Student: The target is a bacterial putative gluconeogenesis factor, with this sequence: MQRQLFSQYQQVVAIGGGHGLGRVLSSLAFLGDRLTGIVATTDNGGSTGRLRNSNDCIAWGDLRNCLSQLAHKPSVGSLLFEYRFDSQDELCGHNLGNLILTALDQLCVRPLEAINLIRGLLKIDTRLYPMSEHPTHLLALDASGSKVFGELEVDSMAERPVAMSLEPMVRATEEAVAALTAAELIILSPGSFLTSLMPPLLLPELATAIKSSQARVVFIDNLKPEASVAGELSLNAKLDWCQQLIGPGRIDAVLCHGQPYQDELIYRSLLADPIQSGCHDRDALVNALVQALQPKKLIA

The starting design is a 76-residue minibinder: MSELAQEFLDELDEIAERSAEDGVDEALFVRVLHEIFKSMSDADLNEFFGSFDDEELEEMIEFLQEMDDEIRRRRR

Backbone model:
Amino acid sequence: MQRQLFSQYQQVVAIGGGHGLGRVLSSLAFLGDRLTGIVATTDNGGSTGRLRNSNDCIAWGDLRNCLSQLAHKPSVGSLLFEYRFDSQDELCGHNLGNLILTALDQLCVRPLEAINLIRGLLKIDTRLYPMSEHPTHLLALDASGSKVFGELEVDSMAERPVAMSLEPMVRATEEAVAALTAAELIILSPGSFLTSLMPPLLLPELATAIKSSQARVVFIDNLKPEASVAGELSLNAKLDWCQQLIGPGRIDAVLCHGQPYQDELIYRSLLADPIQSGCHDRDALVNALVQALQPKKLIA
Amino acid sequence: MSELAQEFLDELDEIAERSAEDGVDEALFVRVLHEIFKSMSDADLNEFFGSFDDEELEEMIEFLQEMDDEIRRRRR
């Protein structure tokens, strides 16, 4: 019955990337096409201090991860899409789903058409939009003003960056902007804070849509500190980084793990999955959202 | 390579040829899948088909037949 609160919502948007966004989306997949994921599409790494630029296509990895987590299982579509080659041949380490997406991207007018084709084949009702349909790379500045390019390089920094941006700056996906504009709930997903959540928020069109939206904005923190430099950021520092982009005071609720504690903003009710301890328990995540979305009770 | 694996490849090739100029989503997917499998080495093909039992391979053949049926349906 706790899912009954969500029956009122016509548009829920979750933003991020990687396994964390996929976990949020799969936990809320009962919303069907009322749920939208906006997915980071920056590259997954590169050479130190250099832009590894193909200009051919967006980075598909996070989208493939979301599609895999949302796929109806078991199904033939999921068997094909999730297959990974282990041979010592040229395809070793490649995922068949990535090969399919890359080929479809070359054949489709828009990356979104490739995404929607795969959603149909995998029986996914959840809507997925790339943050942008144009290739871009994550850029960070260190304390000396030196540039650090790429997801792996940013996650390997010794000290947290002083600034982050996208290079080149690109237009956001139109449908993603529209989804945020129409949203009643916007979820800032857990995962790699600097490399999965920040990239969509660095697009001015997406950040402005969140800032101007009438939606409730909920931030979901990680269960444990990240191993990367982002793990040294306090909760308040992460919230400040987000709110510098989406507006002061824009986050209405924060979900996190920890000792039970009541606050206007912070709800400490997230639990680890009993089998995959690095992942959020799906039922606890839904329950935490329900708690954060309800009016606070007066204590008599 | 098993008889079912060869049947899958033959069916994939036939559907891709018949739908070469169809623009529907199912035809695009089948043609992409065909190009990927055509580019595979014998080692990759053996690894792929060796990862599935006969029931799974039969389901994969049925999946192709369902795609073909949908292509024909949407063509009209």
């Amino acid at each position: 019955m706790q899912r009954q609160l969500f029956s009122q919502y016509q548009q829920v948007v979750a933003i991020g990337g990687g396994h964390g966004l996929g976990r949020v989306l799969s936990s809320l997949a009962f919303l069907g096409d009322r749920l939208t994921g906006i997915v980071a599409t920056t590259d997954n790494g590169g050479s130190t201090g250099r832009l590894r630029n193909s200009n051919d296509c967006i980075a598909w990895g996070d989208l493939r991860n979301c599609l895999s987590q949302l796929a109806h299982k078991p199904s033939v579509g999921s068997l094909l899409f999730e297959y990974r080659f282990d041979s010592q041949d040229e395809l070793c380490g490649h995922n068949l789903g990535n090969l399919i997406l890359t080929a479809l991207d070359q054949l489709c007018v828009r990356p979104l058409e490739a995404i929607n084709l795969i959603r149909g084949l995998l029986k996914i009702d959840t809507r997925l939009y790339p943050m942008s349909e144009h290739p871009t790379h994550l850029l960070a500045l260190d304390a000396s003003g030196s540039k650090v390019f790429g997801e792996l390089e940013v996650d390997s920094m010794a000290e947290r960056p002083v600034a982050m941006s996208l290079e080149p700056m690109v237009r956001a996906t139109e449908e993603a902007v529209a989804a945020l504009t129409a949203a009643e709930l916007i979820i800032l997903s857990p995962g790699s804070f600097l490399t999965s959540l920040m990239p969509p928020l660095l697009l001015p069109e997406l950040a402005t849509a969140i800032k101007s939206s009438q939606a409730r904005v909920v931030f979901i923190d990680n269960l444990k500190p990240e191993a990367s430099v982002a793990g040294e950021l306090s909760l308040n520092a992460k919230l400040d980084w987000c709110q510098q982009l989406i507006g002061p005071g824009r986050i209405d609720a924060v979900l996190c793990h920890g000792q039970p504690y009541q606050d206007e903003l912070i709800y400490r009710s997230l639990l680890a999955d009993p089998i995959q301890s690095g992942c959020h328990d799906r039922d606890a995540l839904v329950n935490a959202l329900v708690q954060a979305l309800q009016p606070k009770k007066l204590i008599a | 390579m098993s008889e079912l694996a060869q049947e899958f490849l033959d069916e994939l090739d036939e559907i891709a040829e018949r739908s070469a100029e169809d623009g529907v989503d199912e035809a695009l997917f089948v043609r992409v899948l065909h190009e990927i499998f055509k580019s595979m080495s014998d080692a990759d093909l053996n690894e792929f088909f060796g990862s599935f039992d006969d029931e799974e391979l039969e389901e994969m053949i049925e999946f192709l037949q369902e795609m073909d049926d949908e292509i024909r349906r949407r063509r009209r």

Where do the two meet?

Tutor: All structures and binding effects here are computed, not measured. The site is a hydrophobic, mostly helical surface that includes target Leu80, Leu96, Leu99, Ile100, Leu104 and Leu117, beside a loop carrying Tyr83, Phe85, Asp86, Ser87 and Asp89. The binder's second and fourth helices cover the hydrophobic surface, while its third makes hydrogen bonds to the loop. The starting design is our first reference.

Student: Relative to it, would Leu28Arg with Phe52Trp be expected to raise or lower binding?

Tutor: Lower it, most likely, and by a lot. Binder Leu28, in the second helix, rests on target Leu117, whereas arginine only grazes Leu104 and Leu107. In a binder loop, Phe52 lies against target Leu79 and Tyr83, but tryptophan meets Val76 instead. The binder shifts, and its Asp25 and Phe29 also lose Leu117. Either the new charge or the larger ring could be responsible.

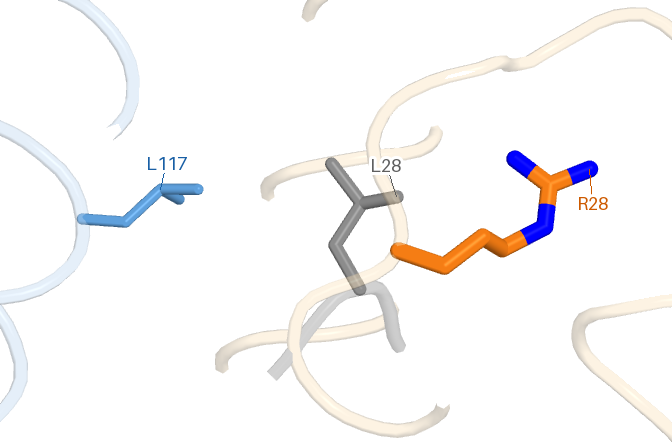
Leu28Arg is shown with target Leu117, with the old side chain gray, the new one orange and the target residue blue. These views use one predicted model apiece and draw its polar contacts as dashes; the text counts only contacts that most of the models share.

Student: How does Ile36Val alter the way the binder recognises the target?

Tutor: Predicted recognition worsens sharply. Ile36, in the binder's second helix, touches target Leu96, Leu99 and Ile100. Valine, one carbon smaller, keeps only Leu99, and that lost packing probably explains the drop.

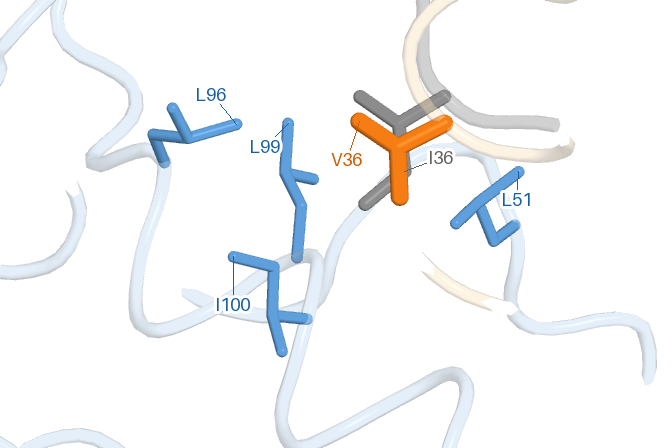
Ile36Val is shown with target Leu51, Leu96, Leu99 and Ile100.

Student: Is binding gained or reduced with Val32Ile and Phe48Met?

Tutor: Greatly reduced, in the prediction. Binder Val32, in the second helix, sits against target Ile100, Ala103 and Leu104, and isoleucine trades Ile100 for Leu107. In the third helix, replacing Phe48 keeps target Tyr83 but gives up Leu80. Binder Glu47 also loses hydrogen bonds to target Tyr83 and Ser87. Both positions change their packing, so neither can take the blame alone.

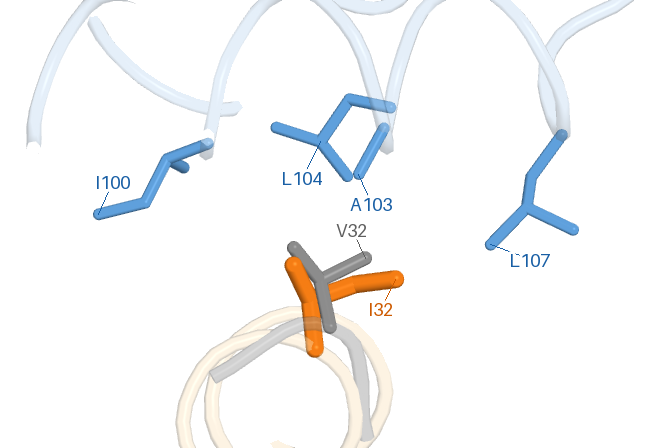
Val32Ile is shown with target Ile100, Ala103, Leu104 and Leu107.

Student: Would Gly23Arg be a step backward for this binder?

Tutor: No, the predicted effect is more like standing still. Neither glycine nor arginine at this binder loop position makes lasting contact with the target. The starting design remains the reference.

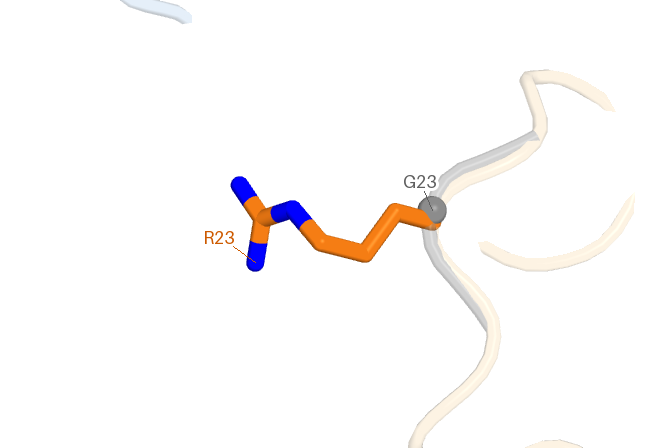
Gly23Arg is shown, with no target residue close enough to draw.

Student: What does Val32Met do to binding?

Tutor: It weakens predicted binding severely. Valine fits against target Ile100, Ala103 and Leu104, but with methionine the binder cannot be placed reliably. Methionine is hydrophobic too, so its length may be the problem.

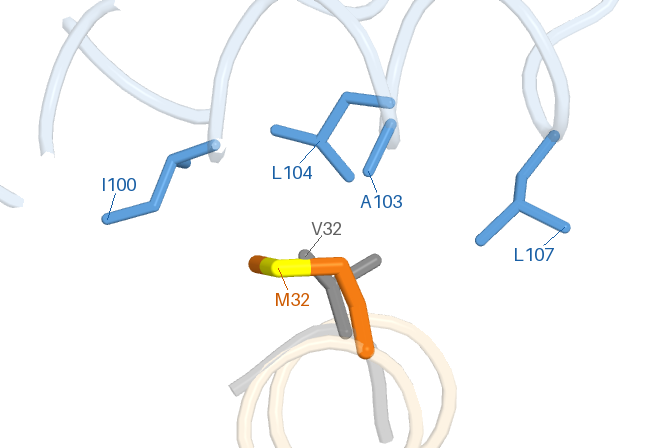
Val32Met is shown with target Ile100, Ala103, Leu104 and Leu107.

Student: Do Leu33Gly and Glu59Asn together make this a weaker binder?

Tutor: Yes, it is predicted to be much weaker. Binder Leu33, in the second helix, brushes target Leu80 and Ile100, while Glu59, in the fourth, just reaches Val76. The variant has no dependable placement, so its contacts offer no explanation. Glycine may destabilise the helix, but its effect is not isolated.

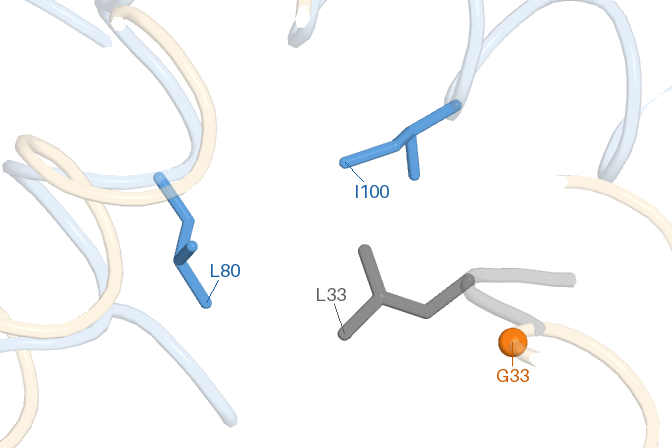
Leu33Gly is shown with target Leu80 and Ile100, with the variant laid onto the reference's pose.

Student: Would Val32Asn be expected to raise or lower binding?

Tutor: Lower it, most likely, and steeply. Valine's fit against target Ile100, Ala103 and Leu104 gives way to an uncertain binding arrangement. Asparagine is close to valine in size, which suggests that this nonpolar patch is a poor home for an amide needing hydrogen bond partners.

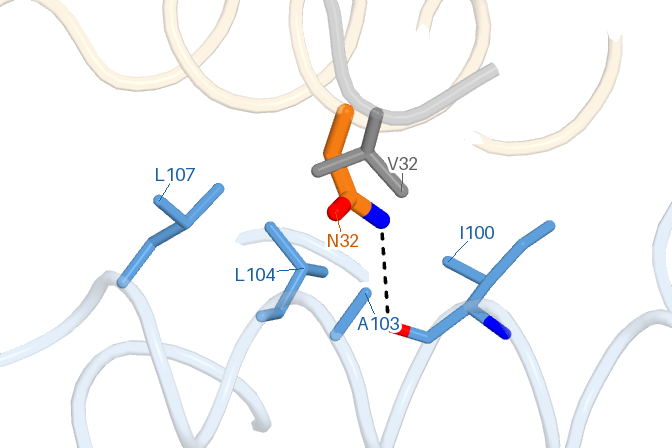
Val32Asn is shown with target Ile100, Ala103, Leu104 and Leu107.

Student: How do Asp44Ser and Glu59Ala alter recognition?

Tutor: Predicted recognition improves. Binder Asp44, in the third helix, hydrogen bonds to target Ser87 and touches Leu91, but it also presses a negative charge against target Asp89. Serine keeps the Ser87 bond, adds one to Asp89 and rests on Phe85. Binder Ala59, like the glutamate, only skims target Val76, while binder Glu56 and Met60 gain contact with target Leu79.

Replacing repulsion with a hydrogen bond is a plausible cause, though the two mutations cannot be separated. Both are carried forward in the new reference.

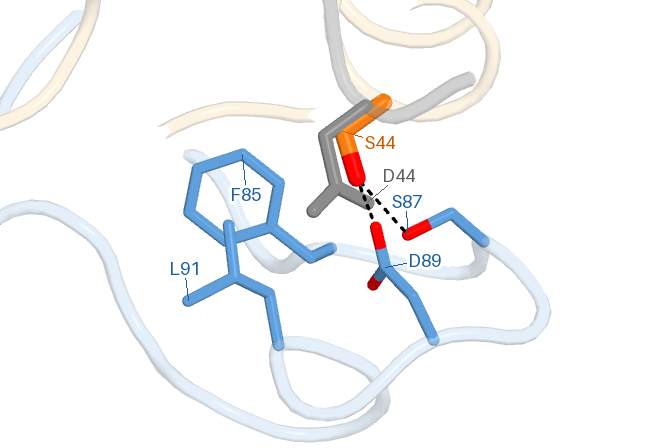
Asp44Ser is shown with target Phe85, Ser87, Asp89 and Leu91.

Student: On this reference, is binding gained or reduced with Ile36Val?

Tutor: The computed binding is greatly reduced. Isoleucine nestles against target Leu96, Leu99 and Ile100, whereas valine scarcely reaches the leucines and loses Ile100. Here it seems too short to fill the space.

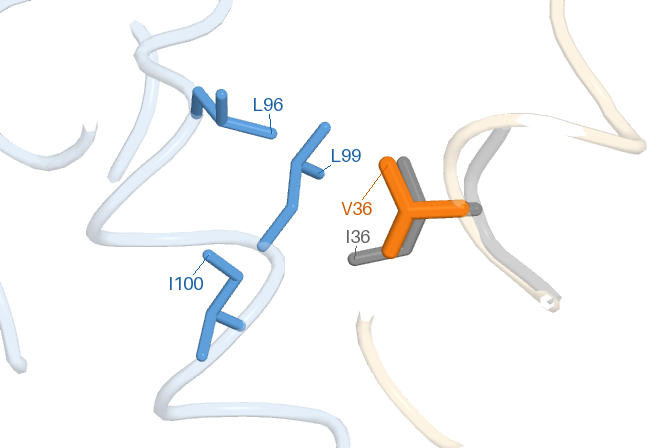
Ile36Val is shown with target Leu96, Leu99 and Ile100.

Student: Would Phe48Ile with Ser51Leu be a step backward?

Tutor: Yes, predicted binding worsens drastically. Both lie in the binder's third helix. In the reference, Phe48 leans on target Leu80 and Tyr83, with a backbone hydrogen bond to Tyr83, and Ser51 lightly touches that tyrosine. The variant finds no convincing position on the target. Losing the aromatic ring, crowding the tyrosine with leucine, or both might account for this.

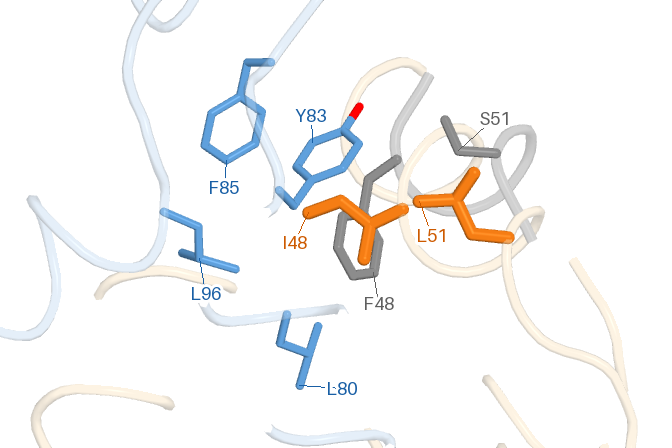
Phe48Ile and Ser51Leu are shown with target Leu80, Tyr83, Phe85 and Leu96.

Student: What does Val32Ala do to binding?

Tutor: It strengthens predicted binding. Alanine keeps target Ala103 and Leu104 but no longer reaches Ile100. Elsewhere, binder Ser51 gains a hydrogen bond to target Tyr83 as binder Phe48 loses its backbone bond to that residue, and binder Phe63 reaches target Leu121. A smaller nonpolar side chain may let the helices settle more comfortably on the target. Val32Ala joins Asp44Ser and Glu59Ala in the reference.

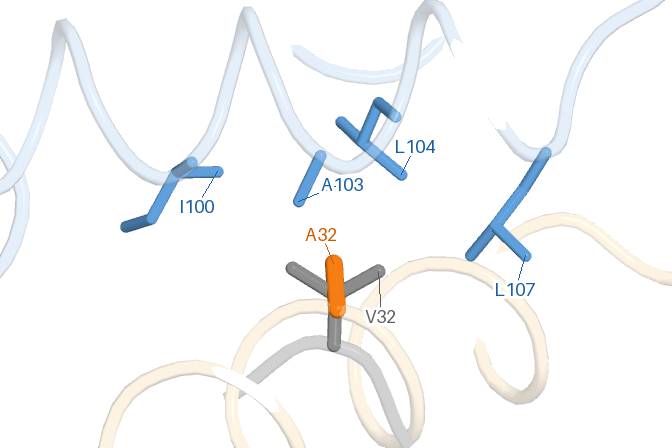
Val32Ala is shown with target Ile100, Ala103, Leu104 and Leu107.

Student: Does Met40Tyr make this a weaker binder?

Tutor: Yes, weaker by prediction. Met40, in a binder loop, lies against target Phe85. Tyrosine keeps that contact and adds Leu91, and binder Ile36 picks up target Ala103, but binder Ser44 loses its hydrogen bond to target Ser87. The rigid ring may disturb the neighbouring polar contacts, costing more than the extra packing returns.

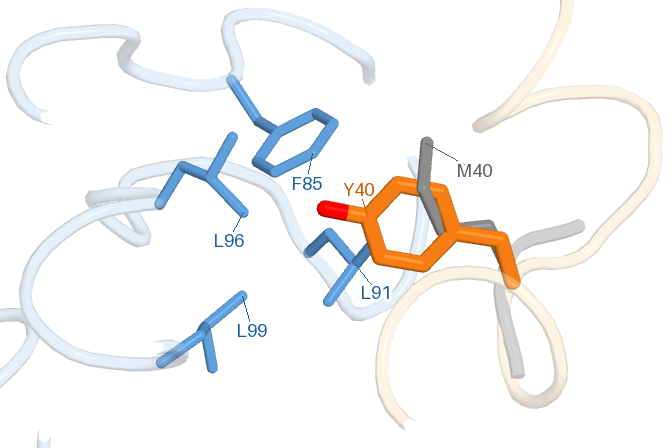
Met40Tyr is shown with target Phe85, Leu91, Leu96 and Leu99.

Student: Relative to the current reference, would Ile36Val be expected to raise or lower binding?

Tutor: Neither; it would likely leave binding about unchanged. Valine loses target Leu96 but now holds both Leu99 and Ile100, and binder Phe48 takes up contact with Leu96. In both designs with binder Val32, this mutation loses Ile100 and fares badly. Perhaps Ala32 lets the helix sit where a shorter side chain can still reach, so the cost of a mutation depends on its neighbours. The reference keeps Ile36.

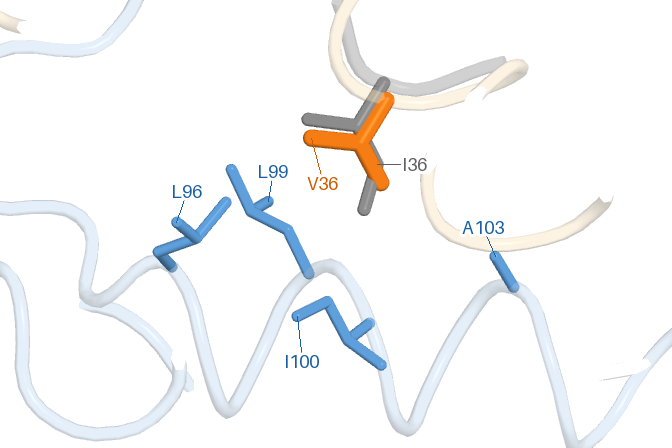
Ile36Val is shown with target Leu96, Leu99, Ile100 and Ala103.

Student: How does Glu62Asp alter recognition?

Tutor: Modelled recognition is essentially unchanged. This position in the binder's fourth helix keeps its negative charge and has no persistent target contact with either side chain. The mutation is not kept.

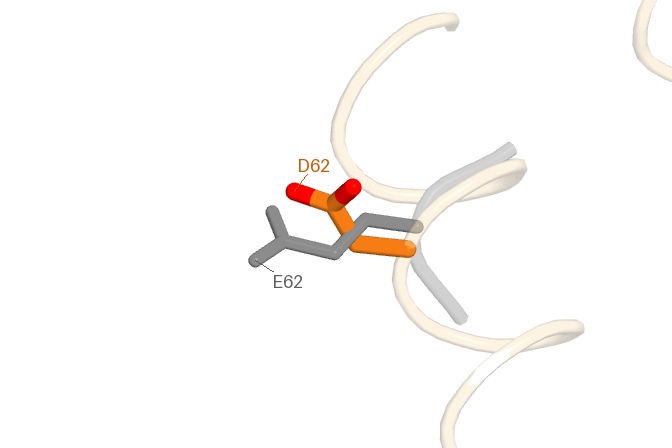
Glu62Asp is shown, with no target residue close enough to draw.

Student: Is binding gained or reduced with Asp25Phe and Ser41Tyr?

Tutor: Predicted binding is reduced by a wide margin. Binder position 25, in the second helix, contacts target Leu117 as either aspartate or phenylalanine. Ser41, in a binder loop, hydrogen bonds to target Asp89, whereas tyrosine merely rests against it. Replacing that bond with bulk beside a charged group could be costly, though the phenylalanine may contribute too.

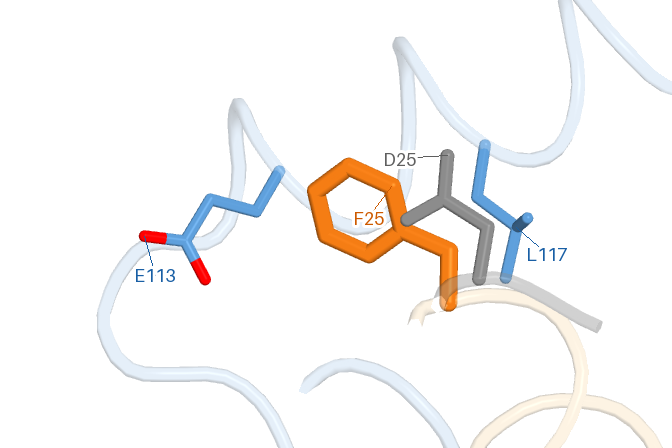
Asp25Phe is shown with target Glu113 and Leu117.

Student: Which design comes out best overall?

Tutor: The one carrying Val32Ala, Asp44Ser and Glu59Ala. It is predicted to bind far better than the start, with a confidently modelled interface. Its sequence is: MSELAQEFLDELDEIAERSAEDGVDEALFVRALHEIFKSMSDASLNEFFGSFDDEELEAMIEFLQEMDDEIRRRRR

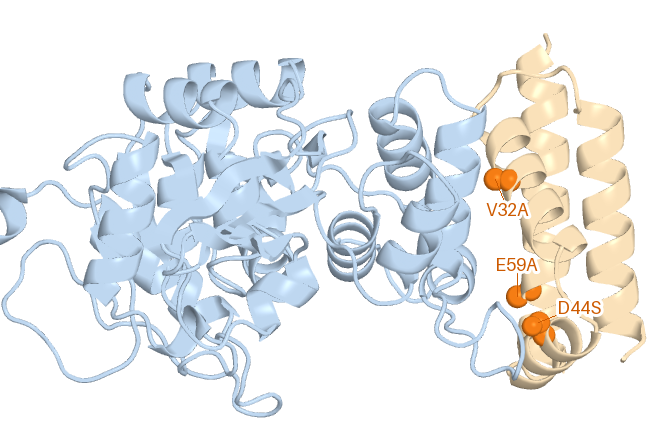
The whole final complex is shown with the target pale blue, the binder pale orange and the side chains that differ from the start as orange spheres.

Student: So what does this target want from a binder?

Tutor: On the target's helices, the predictions favor well-fitted hydrophobic side chains. Binder Leu28 and Phe29 cover the area around target Leu117, and binder Ile36 meets target Leu96, Leu99 and Ile100. The binder's Phe48 and Phe52 lie against target Tyr83, while its Met60, Phe63 and Met67 together cover target Val76, Leu80 and Leu121. Binder position 32 does best small and nonpolar, as alanine.

At the target's loop, they favor hydrogen bond partners: binder Ser41 and Ser44 for target Asp89, binder Ser44 and Glu47 for target Ser87, and binder Glu47 and Ser51 for target Tyr83.

In the binder, they disfavor a long or polar residue at 32, tyrosine at 40, and valine at 36 while 32 is also valine. With less certainty, because those mutations come in pairs, they argue against a negative charge at 44, arginine at 28, glycine at 33, bulky replacements for the serines at 41 and 51, and giving up phenylalanine at 48 or 52.